# Antibody Fv mutations against a DUF3892 domain-containing protein

The target was a DUF3892 domain-containing protein. Its binding site spanned the N-terminal segment, neighbouring strands and loops, and one face of a helix.

Target sequence: MSERKQISCINKNDRSSAYERIASVGGTHNGLRWKLSLSTAILAIENKTSSFYTSVGGHVRNVIVSTRNGVKYLKTEADHDTPDNLLSLPECP

Starting Fv: VH: EVQLQQSGAELVRPGASVKLSCKASGYTFTDGPLHWVKQTPVHGLEWIGAINPENGSTVYNQKFKGKATLTADISSTTAYMELRSLTSEDSAVYFCISIPPNQGPRYWGQGTTLTVSS VL: DIVMTQSPSSLAVSAGEKVTLSCKSSQSLLQPGSDENDLAWYQQKPGLSPTLLIYWASNRESGVPDRFTGSGSGTDFTLTITSVQAEDLAVYYCKQYYKLYTFGGGTKLEIK

Folding the sequences together gives this model.
């Protein structure tokens, strides 16, 4: 089953380029708190076991996998290249 | 290969409690939630609740609040469901279900038959 | 709570026939910002655990024969089996996963 989950928080590492700064993504889905490493979230999208979106100011944006210099990362469809919309989310607890 | 091995059939008396187990293997236990489902001929399939093993958070179908309690033990990769104050209405087959985030299909245990009789 | 209603409750058909199973939800299952609906179909063969056939209303799970087709949107959904085979003897359940989780009552398919 492929559930659509809102990403409402991230955990950042303290360095790396913007393309590598997100360590984890998380949120609440059907009352259950969840958090995944970046690599697991990427695999979930690629294997169609989950899809993710953000909802900020009433604007829903799909989260997609992108590649830069051979390295996969997450961004919203609204981002040009750097994942600025995801990077603006609060830290996960 | 993902596997969910459930505990064996139970025959219990009304008013007792029972604790059913679901042993998971073949994936990282803390990466995905475990769900429990009840099946009877009368009501078909009913979702009971879910647990996130990583942090112990739970969510329940309102119908089963007070009846079911979900727990998980990370060290043994085992989820548990305790059913309390048993009545004949609790006689059913109970399934555990894993939803690993980086795996294809949702996986179902083989089911545990619970019979509550006097 | 989202109520799921399946019809018919049972049917019997000859091998090779086409069957259409209905599933209706009490409210829309279409997620915001997506064209996919949070509706799944499960097959439960006698004595076995249910298995996933279809997710997002129309996406076939890996390994499921292409004679199984899911369709519909919003509140009205259909599972179509073209050229039913003897091994398709099962109860078929729809399930919504838009808000919590609710199964339909099931449709029992028998092969004459």

Binder residues are marked HC (heavy chain) or LC (light chain) and numbered sequentially along each chain; unmarked residues belong to the target. All structures and outcomes were computed, and none was confirmed by experiment. Each variant was made from, and compared with, the best design so far, called the working design.

## LC Y101H

LC Y101 in CDR-L3 lay against target M1, E3 and N30 and hydrogen-bonded to the latter two. Relative to the working design, histidine made the Fv a far poorer predicted binder. Only the M1 contact survived, and new contacts at HC S57 and LC P32 did not compensate. The shorter side chain probably could not reach tyrosine's polar partners.

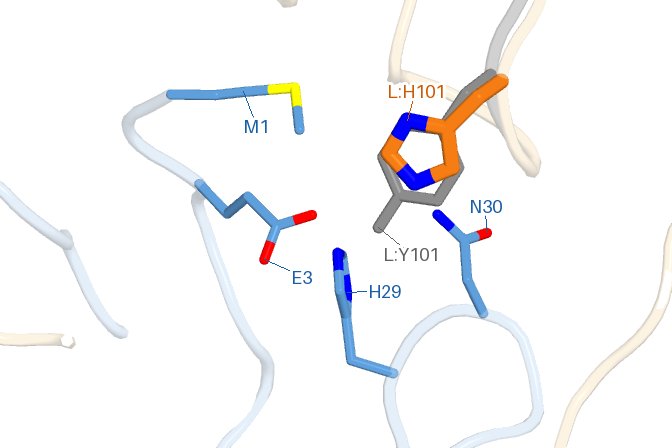
LC Y101H near target M1, E3, H29 and N30, with the old side chain gray, the new one orange and target residues blue. These views use one predicted model apiece and draw its polar contacts as dashes; the text goes by what most predictions agree on, which may be fewer bonds.

## HC S57A + HC N102D

HC S57 in CDR-H2 grazed target L32 and R33, while HC N102 in CDR-H3 touched L43 and made a backbone hydrogen bond to N47. In predicted binding, the pair was a step backward. Aspartate kept both contacts, and alanine still brushed L32. These small differences did not explain the loss or identify the mutation responsible.

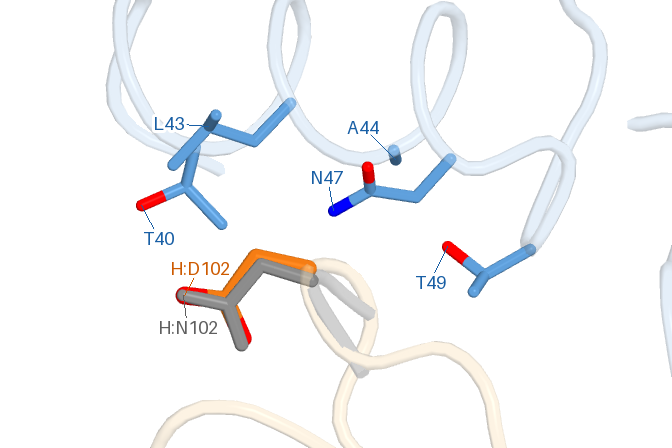
HC N102D beside target L43, A44 and N47.

## LC L100K

LC L100 in CDR-L3 rested on target N30 and hydrogen-bonded to it through the backbone. Carrying lysine, the Fv was impaired in modelled binding. Both interactions remained, although HC P101 lost contact with T40. A flexible, charged side chain may have covered N30 less well than a hydrophobic one.

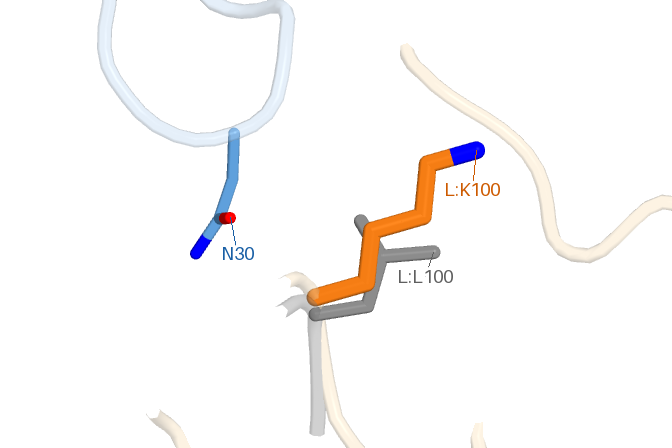
LC L100K beside target N30.

## HC V59E

HC V59 in CDR-H2 sat against target L32. With glutamate, the Fv was predicted to hold the target far less firmly. No reliable binding arrangement emerged, plausibly because burying a charge against leucine is costly.

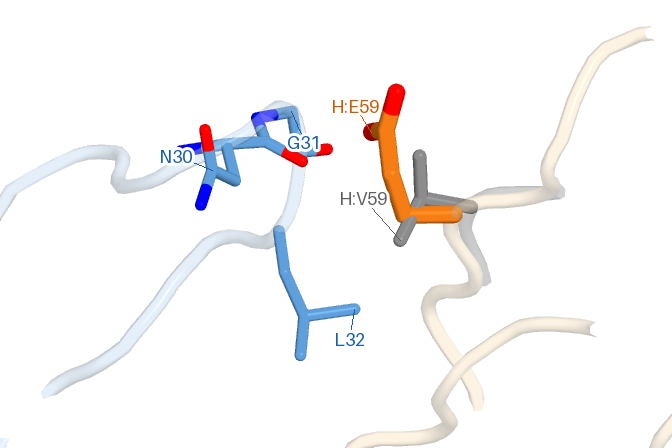
HC V59E overlaid on the working design's pose, near target N30, G31 and L32.

## HC N52I

HC N52 in CDR-H2 touched target L32 and hydrogen-bonded to the R33 backbone. Isoleucine made the Fv a much poorer predicted binder, and its placement on the target became uncertain. The likely cause was removal of the amide, since a hydrocarbon side chain cannot satisfy an exposed backbone group.

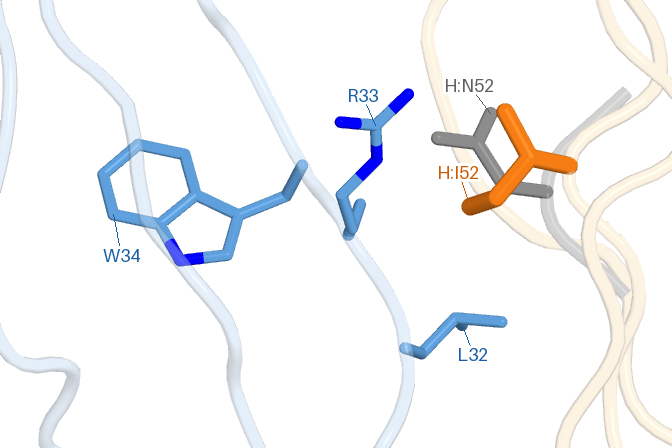
HC N52I overlaid on the working design's pose, near target L32, R33 and W34.

## HC P100T + LC P32W

HC P100 in CDR-H3 skimmed target T49, and the backbone of LC P32 in CDR-L1 hydrogen-bonded to R4. In computed binding, the pair was a large step backward. Threonine still skimmed T49, tryptophan exchanged the R4 bond for contact with V60, and HC S57 gained a bond to the R33 backbone. Replacing two prolines may have loosened the loops, but their effects were not separated.

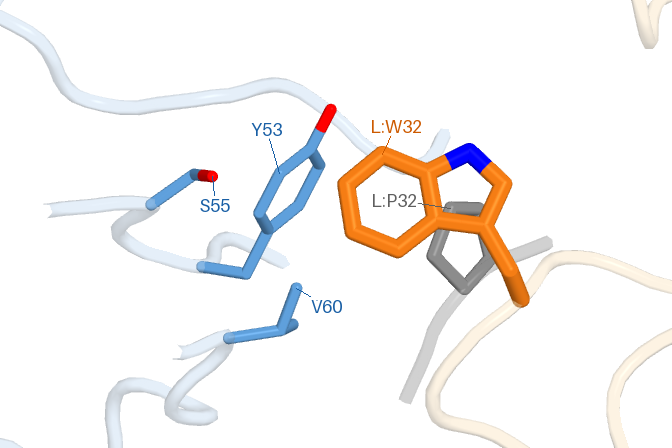
LC P32W near target Y53, S55 and V60.

## HC P101E

HC P101 in CDR-H3 contacted target L36 and T40, with a backbone hydrogen bond to T49. Carrying glutamate, the Fv was improved in predicted binding and became the working design.

Glutamate gave up T40 but kept the L36 and T49 interactions, adding a salt bridge to K5 and a hydrogen bond to S50. HC N55 and HC S57 also gained bonds to the R33 backbone. Glutamate probably suited this mixed surface because its methylenes could cover leucine while its carboxylate reached polar partners.

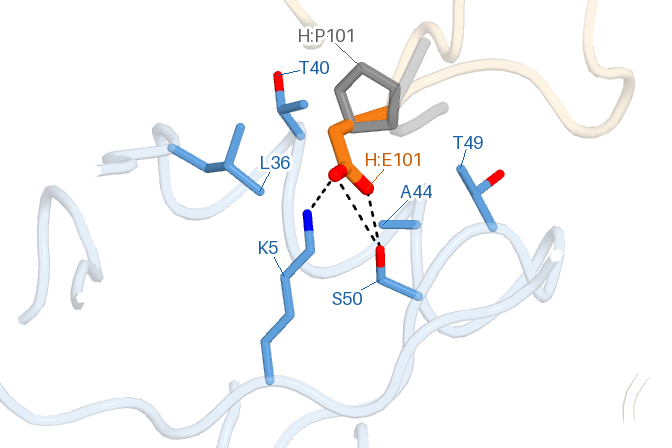
HC P101E among target K5, L36, T40, T49 and S50.

## HC S57L + LC W56Q

HC S57 now lay against target R33 and hydrogen-bonded to its backbone. LC W56 in CDR-L2 touched S2 and K48 and bonded to the S2 backbone. With both mutations, the Fv was expected to hold the target much less firmly. The complex could not be modelled with confidence. Loss of the serine hydroxyl, the broad indole ring or both may have been responsible.

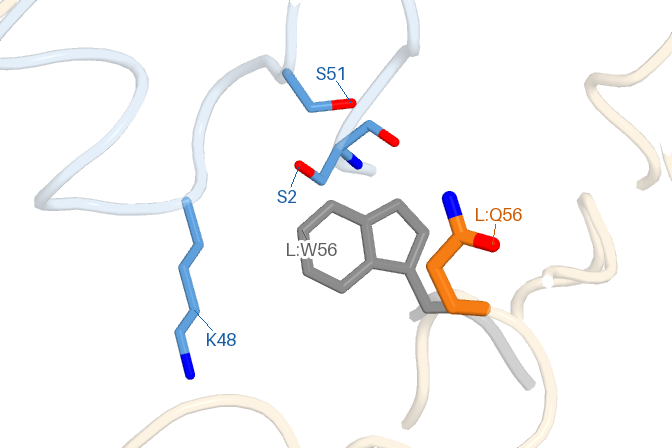
LC W56Q overlaid on the working design's pose, near target S2, K48 and S51.

## HC A50S + LC Y55S

HC A50 in CDR-H2 lightly touched target L32, and the framework residue LC Y55 leaned on S2. Together, the serines made the Fv a poorer predicted binder. HC S50 kept its marginal contact, LC S55 had no consistent partner, and LC S34 lost contact with R4. Reduced aromatic packing was a plausible cause, although neither mutation was tried alone.

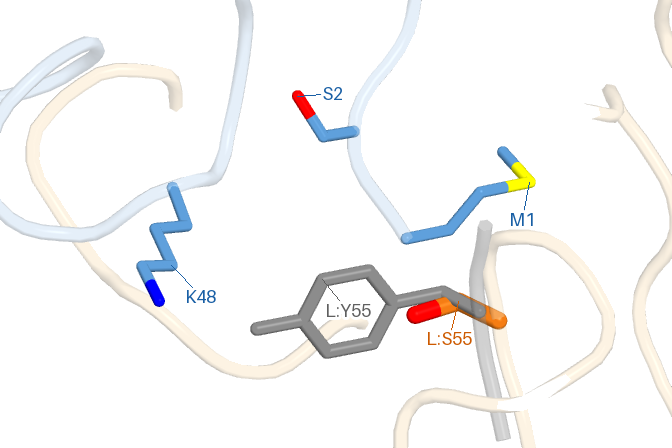
LC Y55S near target M1, S2 and K48.

## HC R106D

HC R106 in CDR-H3 lay against target M1 and hydrogen-bonded to the backbones of M1 and T49. In predicted binding, aspartate was a major step backward, leaving no dependable pose. Short and negatively charged, it presumably could replace neither arginine's reach nor its hydrogen-bond donors.

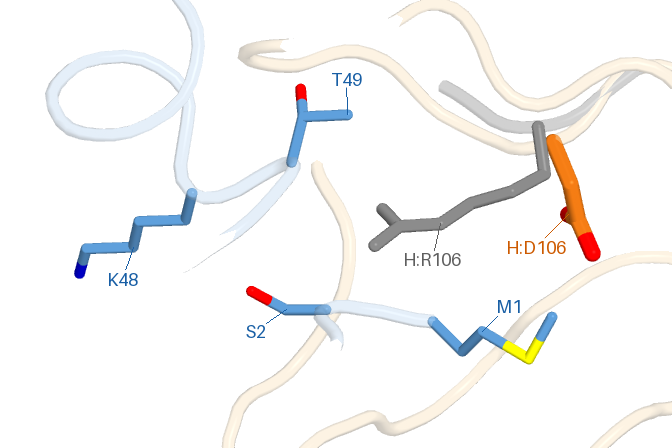
HC R106D overlaid on the working design's pose, near target M1, S2, K48 and T49.

## LC Y98E + LC L100F

In CDR-L3, LC Y98 had no lasting target contact, while LC L100 still met N30 through packing and a backbone hydrogen bond. Carrying both mutations, the Fv was improved in modelled binding, and the pair joined the working design. Phenylalanine preserved leucine's interactions, and glutamate just reached N30. The ring may have covered N30 better, but the contacts did not establish which mutation helped. LC S34 again lost R4, suggesting that this contact was dispensable.

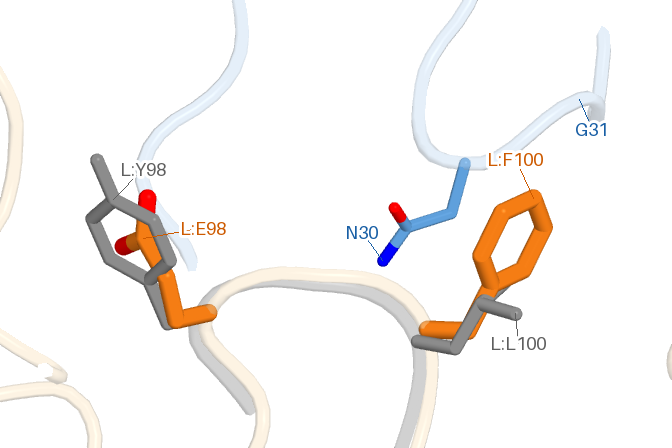
LC Y98E + LC L100F beside target N30 and G31.

## HC Q103R

HC Q103 in CDR-H3 made only glancing contact with target N47 and T49. With arginine, the Fv was predicted to hold the target about as firmly, and the mutation was not kept. Arginine remained equally peripheral, which probably explained the tolerance.

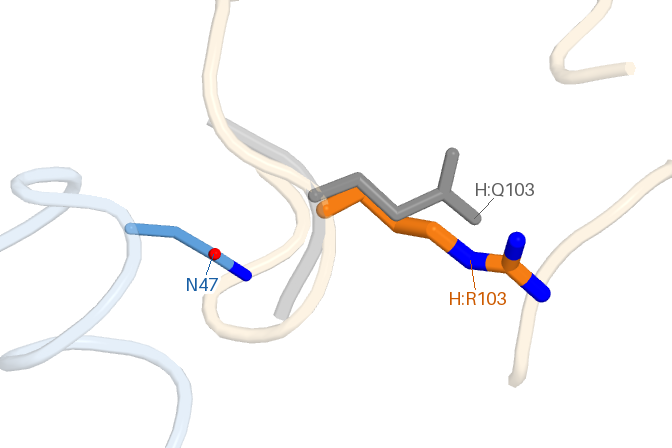
HC Q103R beside target N47.

## HC P105R + LC Q31E

HC P105 in CDR-H3 had no regular target partner, and LC Q31 in CDR-L1 lay along R4. The two mutations made the Fv a better predicted binder, and both were carried forward. LC E31 kept the packing and added a salt bridge to R4, HC R105 remained unengaged, and HC P33 lost contact with L32. Charge pairing offered a plausible explanation, though it was not isolated from the heavy-chain mutation.

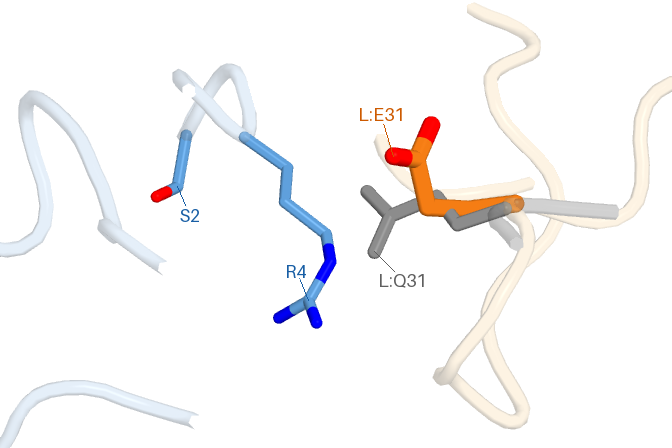
LC Q31E near target S2 and R4.

## HC E101R

HC E101 formed a salt bridge with target K5, touched L36 and hydrogen-bonded to T49 and S50. In computed binding, arginine was a large step backward from the working design. No trustworthy pose remained. A bulkier, positive side chain probably repelled K5, consistent with the earlier gain from glutamate.

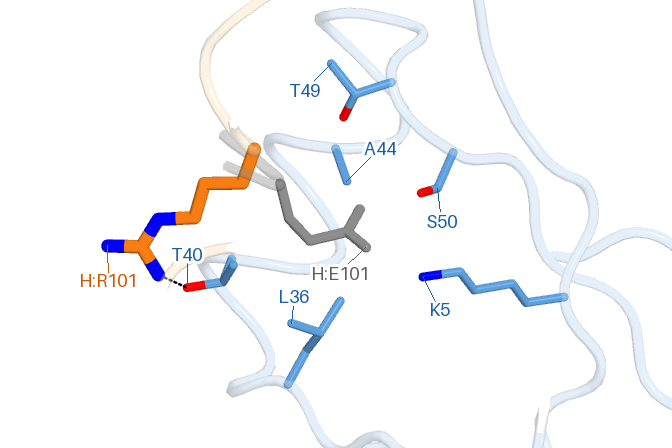
HC E101R overlaid on the working design's pose, near target K5, L36, T49 and S50.

## HC D31S + HC S57I

HC D31 in CDR-H1 touched target T40, and HC S57 contacted R33 and bonded to its backbone. With this pair, the Fv was predicted to hold the target far less firmly, and its position was unresolved. Isoleucine lacks serine's hydroxyl, which may have mattered. Every variant replacing HC S57 fared worse, but each also carried another mutation.

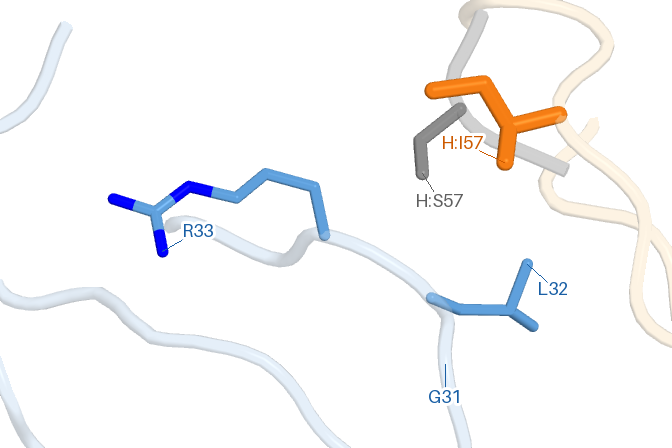
HC S57I overlaid on the working design's pose, near target G31, L32 and R33.

## The resulting design

The best design carried HC P101E + HC P105R + LC Q31E + LC Y98E + LC L100F. It was predicted to bind far better than the starting Fv, with a confidently modelled interface.

Final Fv: VH: EVQLQQSGAELVRPGASVKLSCKASGYTFTDGPLHWVKQTPVHGLEWIGAINPENGSTVYNQKFKGKATLTADISSTTAYMELRSLTSEDSAVYFCISIPENQGRRYWGQGTTLTVSS VL: DIVMTQSPSSLAVSAGEKVTLSCKSSQSLLEPGSDENDLAWYQQKPGLSPTLLIYWASNRESGVPDRFTGSGSGTDFTLTITSVQAEDLAVYYCKQYEKFYTFGGGTKLEIK

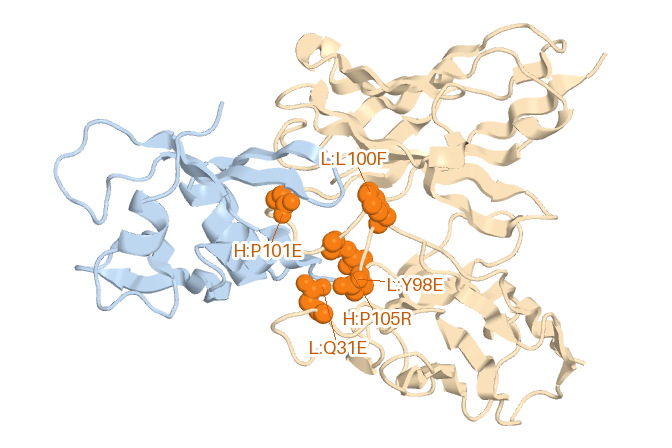
The final complex, with the target pale blue, the binder pale orange and side chains differing from the start as orange spheres.

## What the predictions favored

The predictions favored acidic side chains facing the basic residues of the target's first strand. The clearest case was HC E101 opposite K5; LC E31 opposite R4 fitted the pattern but arrived with a second mutation.

Around target L32 and R33, they favored hydrophobic packing from HC V59 beside small polar residues that bonded to the backbone: HC N52 and, less certainly, HC N55 and HC S57. Target M1, S2, E3 and N30 were met by aromatics, with LC Y101 and LC W56 supplying hydrogen bonds and LC Y55, LC Y97 and LC F100 adding packing. The long HC R106 side chain also covered M1, while HC N102 engaged the helix at L43 and N47.

The predictions argued against adding charge indiscriminately: acids at HC 59 and HC 106 and bases at HC 101 and LC 100 all fared worse. They also disfavored replacing the HC N52 amide with a hydrocarbon or shortening LC Y101 and, on the weaker evidence of paired mutations, removing the rings of LC Y55 and LC W56.